# Shaping a minibinder against a universal stress protein

How does a small protein hold on to a surface that mixes exposed backbone, greasy side chains and charges? Backbone groups need hydrogen-bond partners, hydrophobic patches need cover, and charges need water or an opposite charge. Here a 70-residue minibinder faces that problem on a universal stress protein from Thioalkalivibrio.

Target: MAAYQRILVCLDLDPHCGQTLSRAARLAQACGARLEAIHVVEHHAPMDLDYGLGGLPGIELDLPALLKVARERLDGLMREAGLEETPREVLAGMAHLEIPRLAEERDVDLIVMGAHARRGLERLLGSTTRAVLNHAPCDVLAVRLEKQPQP

Starting binder: MSEKFKVRVNNGLVATPTDGGDELEFPVVLDEEPTQATVDEKDDAYIATFYDEDGEPLAIVFVKKRRRRR

Co-folded model of the target and the binder:
């Protein structure tokens, strides 16, 4: 299987994104491709940076603090997956702009994302995933993310 | 708009139209093997949706057509 050489996996750092990472890693291994992981912190609110993440009195969260937290979460995820040496990066911006731009800059030929598929009546991709599909300079794989289904 | 495809694995996912048209090959492998697919053709891409045994979507593969000048 020799289709892809550079795979970019995009992680939203929710509880299910380990599945996205695992699938991208297996595909990269099967293709002999380089793998890189990213997360985009979508911080475009015009306010002082109080997204409720801190909760500490008198402390305002700002973009550097959000990036630091995101990096720590991404590093932890990569370690848990056994991918400690896999390149990774946290970006700030709008994911639907940053992901396609980075893919083009680094000659990525496949973007892997998790899909916000809903059971039953709502099977739509999330708005970020849809926007990435529309702007991508390369192929995109969106995979269903679910914990074990509840009866 | 969408056509139904049978799916098999051969160095990736292979979707064969049920109406006897040309095969489409997608260079991806999924953890759960799909049983059917639908494929939409757009001006600049194919959009393939792969389904599990229960008819639920497993994955969507967006494959760009080559139309850019070099």
């Amino acid at each position: 299987m020799a289709a892809y050489q550079r795979i970019l996996v995009c992680l939203d750092l929710d509880p299910h994104c380990g599945q996205t990472l695992s699938r991208a890693a297996r595909l990269a291994q099967a293709c002999g491709a380089r793998l890189e992981a990213i997360h985009v912190v979508e911080h475009h609110a015009p306010m002082d940076l109080d997204y409720g993440l801190g909760g500490l009195p008198g402390i305002e969260l700002d973009l550097p603090a959000l990036l630091k937290v995101a990096r720590e979460r991404l590093d932890g995820l990569m370690r848990e997956a056994g991918l400690e040496e896999t390149p990774r990066e946290v970006l700030a911006g709008m994911a639907h702009l940053e992901i396609p731009r980075l893919a083009e800059e680094r000659d990525v030929d496949l973007i892997v994302m998790g899909a916000h598929a809903r059971r039953g009546l709502e099977r739509l991709l999330g708005s970020t995933t849809r926007a990435v599909l529309n702007h991508a300079p390369c192929d995109v794989l969106a995979v269903r993310l679910e914990k074990q289904p509840q009866p | 708009m969408s056509e139904k495809f049978k799916v098999r694995v051969n160095n990736g996912l292979v979707a064969t139209p049920t109406d006897g048209g040309d095969e489409l090959e997608f260079p991806v492998v999924l953890d759960e093997e799909p049983t059917q697919a639908t494929v939409d053709e757009k001006d600049d891409a194919y959009i393939a949706t792969f389904y599990d045994e229960d008819g639920e979507p497993l994955a969507i593969v967006f494959v760009k057509k080559r139309r850019r000048r070099r």

Every structure and outcome here is a computed view of the interface, and none comes from an experiment.

At the start, binder Leu58, Ile60 and Phe62, in strand 6, pair their backbone with target Arg144, Ala142 and Val140. Nearby binder loops add hydrophobic contacts and salt bridges. Each variant is compared with the parent sequence, the best design so far. Edits always refer to the binder.

## P27E, A45K, I60V

What happens when two charges arrive and a strand residue shrinks?

Prediction: Predicted affinity decreases. Binder Pro27 rests against target Ala3 and Tyr4, whereas Glu27 only grazes Tyr4 and Leu27. Val60 keeps its backbone bond but moves from target Leu125 to Leu124, and Lys45 brushes target Leu133. No single edit can be blamed.

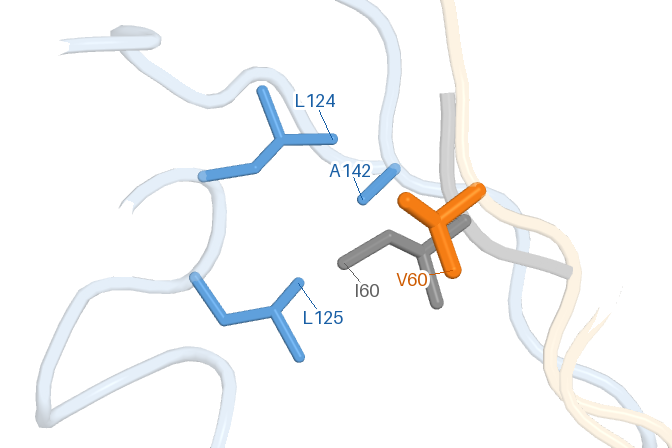
I60V near target Leu124, Leu125 and Ala142, with the old side chain gray, the new one orange and target residues blue. Each close-up shows one of several predicted models, with close polar atoms joined by dashes; the discussion ignores those that don't recur across predictions.

## A45K, V61A, K64P

How do edits across strands 5 and 6 fare?

Prediction: Predicted affinity decreases, and the binder shifts. Lys64 hydrogen-bonds to the target's Ala136 backbone and uses its own backbone to bond with target Asp139. Pro64, lacking both an amine and a backbone NH, makes neither bond, a plausible cost. Binder Lys45 and Ala61 make only glancing contacts.

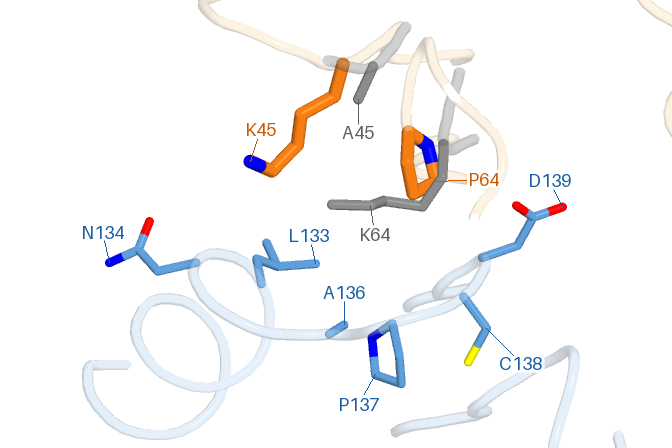
K64P and A45K beside target Leu133, Asn134 and Ala136 to Asp139.

## P27E, I60V

What does this pair do without A45K?

Prediction: Again, predicted affinity decreases. The binder repositions, Glu27 has no lasting contact, and Val60 trades target Leu125 for Leu124. The first variant's decline therefore does not require Lys45.

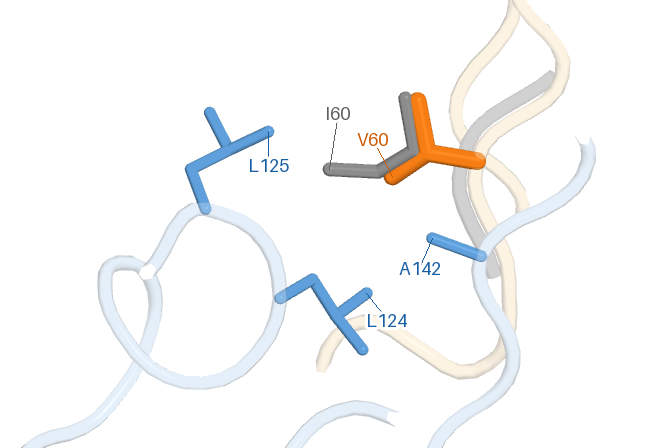
I60V with target Leu124, Leu125 and Ala142.

## D52E, V61I, K64R

What follows from three conservative swaps?

Prediction: Predicted affinity is essentially unchanged, so the parent sequence stays. Binder Glu52 preserves the salt bridge to target Arg144, Arg64 reproduces the lysine's contacts, and Ile61 remains peripheral. An added bridge from binder Glu32 to target Arg23 brings no net gain.

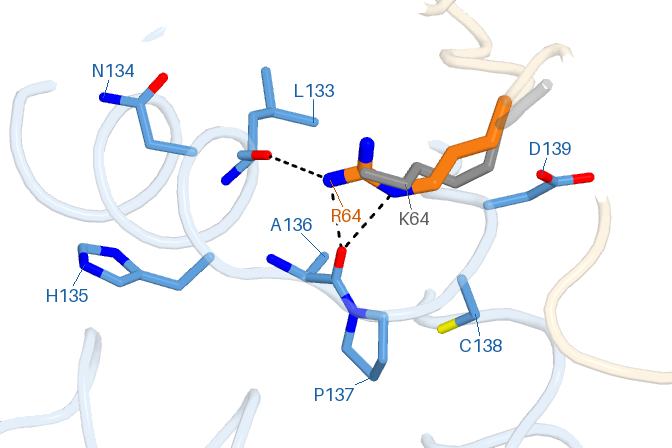
K64R alongside target Leu133 to Asp139.

## P27E, K42R

How does the binder respond to these loop edits?

Prediction: The result is a decrease in predicted affinity. The binder moves, Glu27 gives up the proline's contacts with target Ala3 and Tyr4, and Arg42 just reaches target Asn134. P27E is now common to three declines, suggesting that a carboxylate suits this largely nonpolar patch poorly.

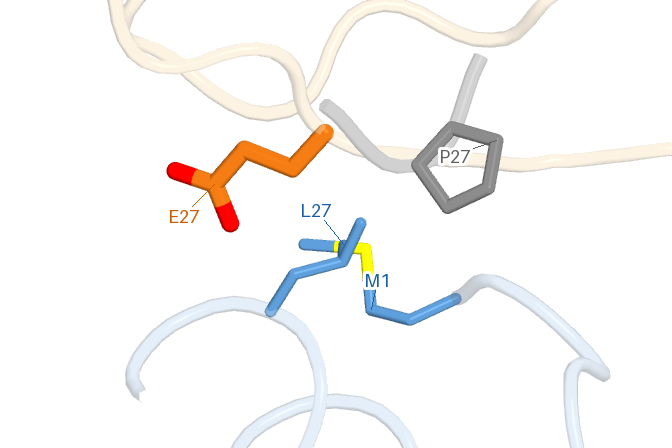
P27E near target Met1 and Leu27, with the old binder laid onto the new pose.

## I60V, F62A, R70K

What if two strand side chains shrink and the last residue changes?

Prediction: Predicted affinity increases, making this the parent sequence. Binder Ala62 gives up the phenylalanine's packing against target Leu133 and Val140 but keeps the backbone bond to Val140. Val60 now contacts both target Leu125 and Leu133, while Lys70 has no steady partner. Removing the ring may let valine settle against the helix, which would explain its different seating in earlier variants.

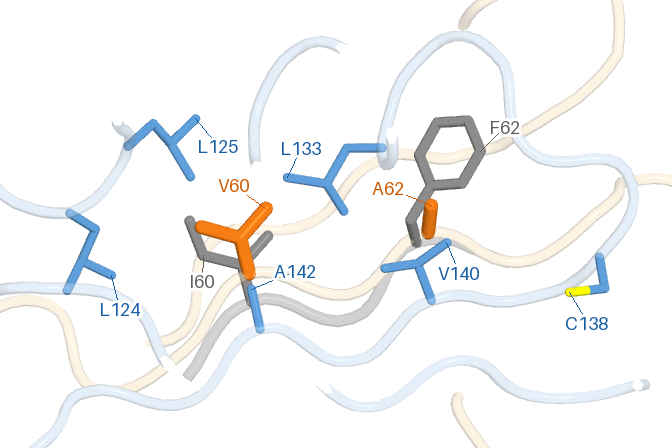
I60V and F62A among target Leu124, Leu125, Leu133, Cys138, Val140 and Ala142.

## M1G, A45K

What does Lys45 do in this background, alongside a new first residue?

Prediction: Predicted affinity increases, and both edits carry forward. Where Ala45 made no contact, Lys45 hydrogen-bonds to the backbone of target Leu133, Asn134 and Ala136, although binder Lys64 loses its bond to Ala136. Carbonyls exposed at a helix end suit a positive amine. With binder Gly1 away from the interface, the lysine is the likelier contributor.

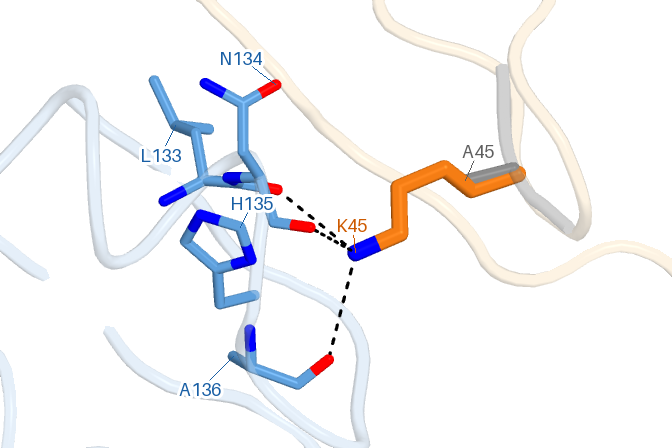
A45K beside target Leu133, Asn134, His135 and Ala136.

## N11L, A59M

How do two more hydrophobic side chains fare?

Prediction: Predicted affinity decreases sharply. Binder Met59 packs against target Leu141 and Val143, which alanine only skimmed, while Leu11 loosens the asparagine's contact with target Met1. Binder Val28 loses target Leu141, and salt bridges from binder Asp31 to target Arg23 and binder Glu32 to target Arg144 disappear. Methionine may crowd the neighboring loop.

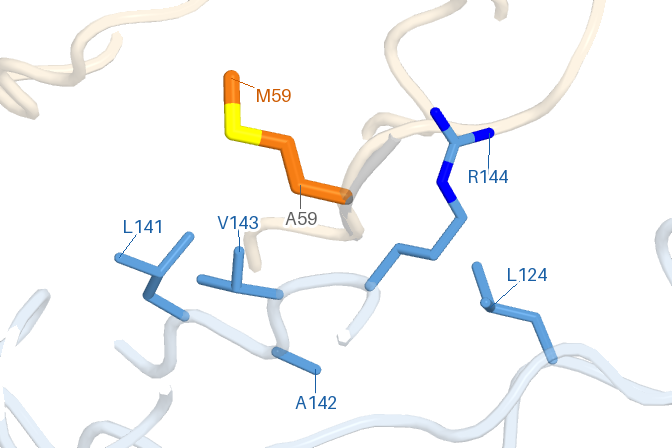
A59M with target Leu124 and Leu141 to Arg144.

## V29P, E32L, V60S

What happens when proline, leucine and serine enter the interface?

Prediction: Predicted affinity decreases despite some new packing elsewhere. Binder Pro29 touches target Leu27 but loses the valine's backbone bond to target Arg23. Leu32 cannot bridge to target Arg144, and small, polar Ser60 keeps target Leu133 but loses Leu125. Any of these could contribute.

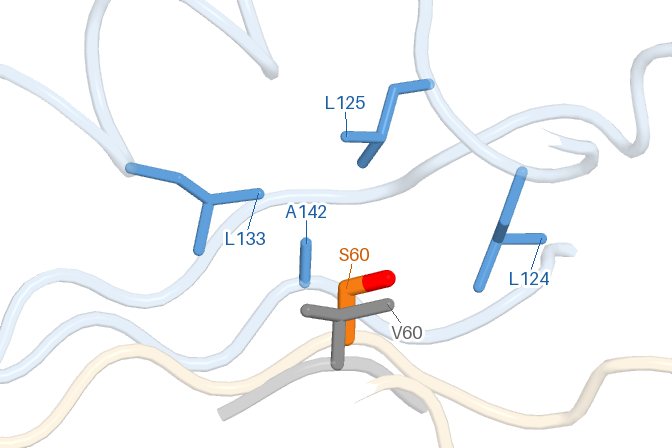
V60S near target Leu124, Leu125, Leu133 and Ala142.

## N11S, E25Q, V28S

What is the effect of two serines and a glutamine?

Prediction: There is a large decrease in predicted affinity. Binder Val28 covers target Leu27 and Leu141, whereas Ser28 scarcely reaches Leu27, and binder Val29 takes over Leu141. Ser11 leaves target Met1, position 25 stays out of contact, and binder Lys45 loses its bond to target Leu133. Poorer hydrophobic cover is one likely cause.

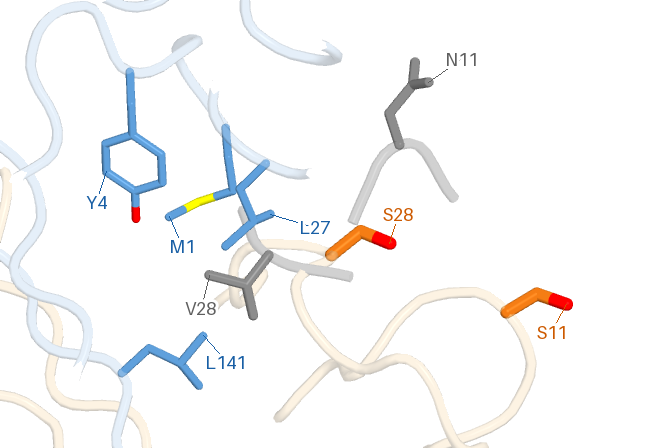
V28S and N11S with target Met1, Tyr4, Leu27 and Leu141.

## P27Y, I47L, A59S

How does an aromatic at 27 combine with two strand edits?

Prediction: Predicted affinity decreases steeply. Binder Tyr27 extends the proline's contact with target Tyr4 to Ala3 and Cys31. Ser59 bonds to the target's Ala142 backbone and touches Val143, while Leu47 stays marginal. These added contacts do not explain the decline.

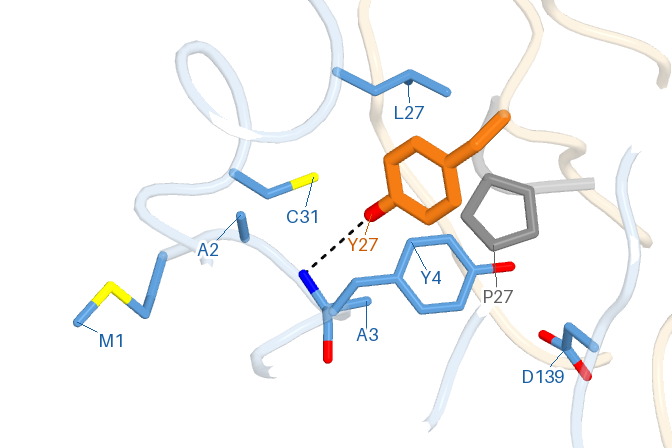
P27Y among target Met1 to Tyr4, Leu27, Cys31 and Asp139.

## E25R, P57A, V63L

What follows from a charge reversal and two nonpolar swaps?

Prediction: Predicted affinity increases, and all three edits join the parent sequence. Binder Ala57 loses the proline's contact with target Leu124 but keeps its backbone bond to target Arg144. Leu63 touches target Asp139 more lightly than valine did, and Arg25 has no steady partner. Binder Lys45 loses its bond to target Ala136, while Ala62 gains packing with target Leu133 and Val140. The strand may seat better, though the cause is unclear.

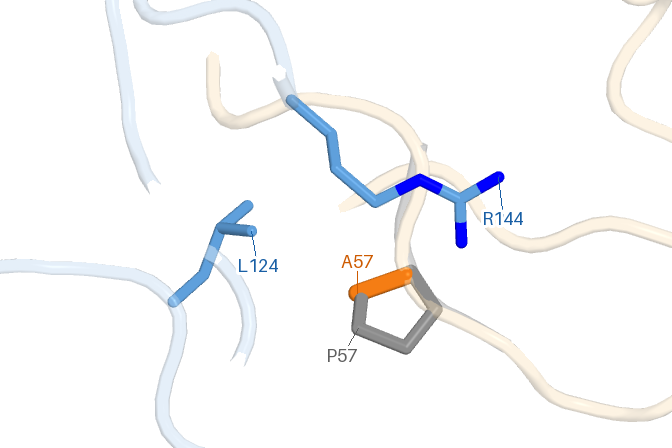
P57A with target Leu124 and Arg144.

## F5Y, K45L, A62F

What if phenylalanine returns at 62, with leucine at 45 and tyrosine at 5?

Prediction: Predicted affinity decreases greatly. Binder Leu45 cannot replace the lysine's hydrogen bonds to target Leu133 and Asn134. Phe62 gains target Leu125, but binder Val60 loses Leu133, consistent with the ring competing for space. Binder Tyr5 makes no contact. The two interface effects cannot be separated.

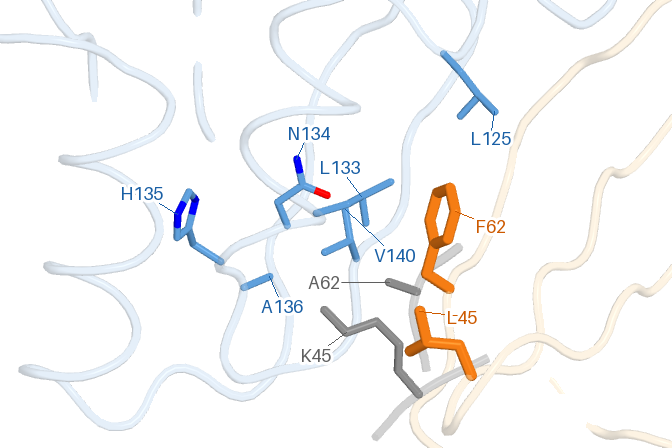
A62F and K45L beside target Leu125, Leu133 to Ala136 and Val140.

## G12N, G20S

What happens when two loop glycines gain side chains?

Prediction: Predicted affinity decreases. Binder Asn12 loses a faint contact with target Met1, and position 20 touches nothing either way. Contacts explain little here; the loops may need backbone angles that glycine adopts most easily.

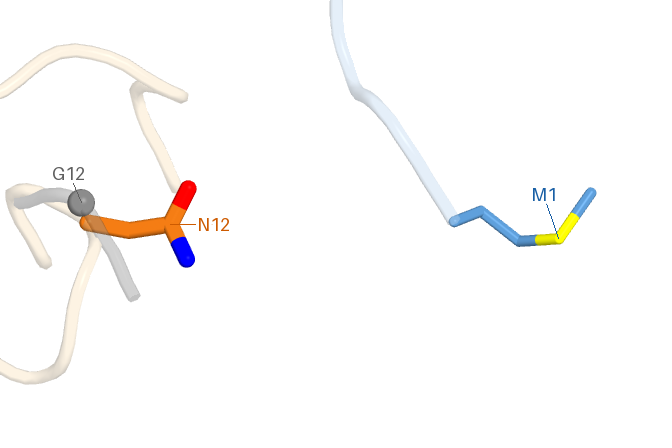
G12N near target Met1.

## K6P, P27E, K64P

How do two strand prolines and a loop glutamate fare?

Prediction: A large decrease in predicted affinity follows. Binder Pro64 again loses the backbone bond to target Asp139. Pro6 makes no contact but could disturb strand 1. Glu27 retains target Ala3 and Tyr4 this time, so lost packing cannot explain every P27E decline.

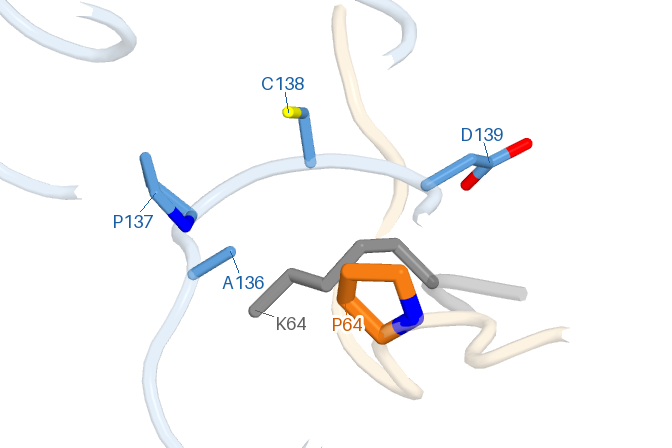
K64P with target Ala136, Pro137, Cys138 and Asp139.

## P27D, L30W, V60F

What do an aspartate and two aromatics bring?

Prediction: Predicted affinity decreases substantially as the binder shifts. Binder Asp27 leaves target Ala3 and Tyr4. Trp30 lies against target Arg23, and binder Asp31 loses its bridge to that arginine. Phe60 contacts the same target leucines as valine, while binder Lys45 loses its bond to target Leu133. The added bulk may force the rearrangement.

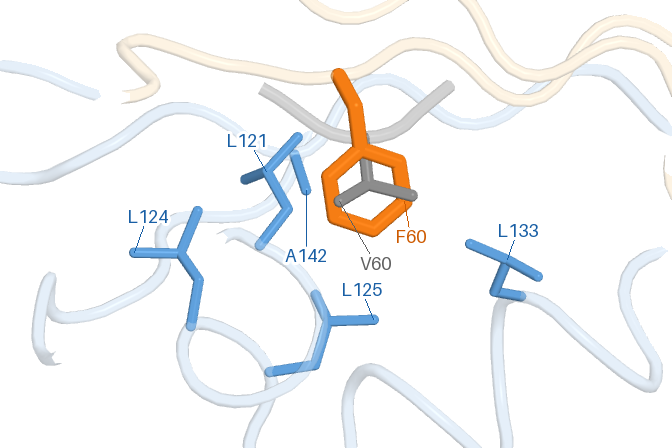
V60F among target Leu121, Leu124, Leu125, Leu133 and Ala142.

## The resulting design

The best design carries M1G, E25R, A45K, P57A, I60V, F62A, V63L and R70K. Its predicted affinity is far above that of the starting binder, and its interface is modelled with confidence.

Final binder: GSEKFKVRVNNGLVATPTDGGDELRFPVVLDEEPTQATVDEKDDKYIATFYDEDGEALAVVALKKRRRRK

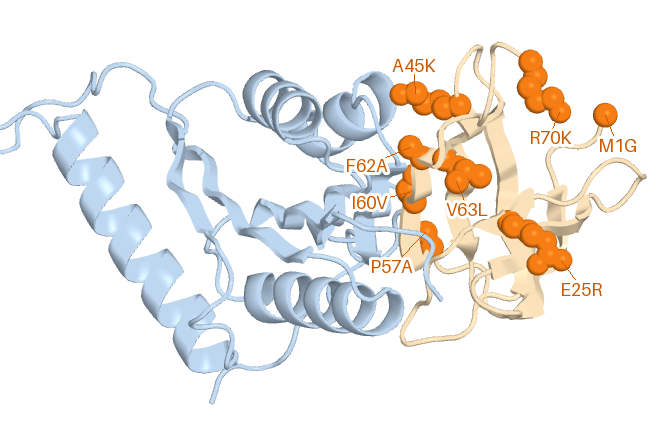
The whole final complex, with the target pale blue, the binder pale orange and side chains that differ from the start as orange spheres.

## What this target wants from a binder

Most edits come in groups, so individual preferences are inferences. The predictions favor a strand whose positions 58, 60 and 62 pair with the backbone of target Arg144, Ala142 and Val140. Compact nonpolar side chains suit it: Val60 against target Leu125 and Leu133, Ala62 beside it, and Ala59 on the opposite face.

They also favor Lys45 at the helix end formed by target Leu133 and Asn134, and lysine or arginine at 64, with a backbone bond to target Asp139. In the binder's loop, Pro27 covers target Ala3 and Tyr4, and Val28 covers target Leu141. Acidic binder residues 31 and 32 meet target Arg23, Arg26 and Arg144.

The predictions argue against acids at binder position 27, serine at 28 or 60, proline at 64, bulky side chains at 59, 60 or 62, and replacing both loop glycines at 12 and 20. Added contacts alone are a poor guide to predicted affinity.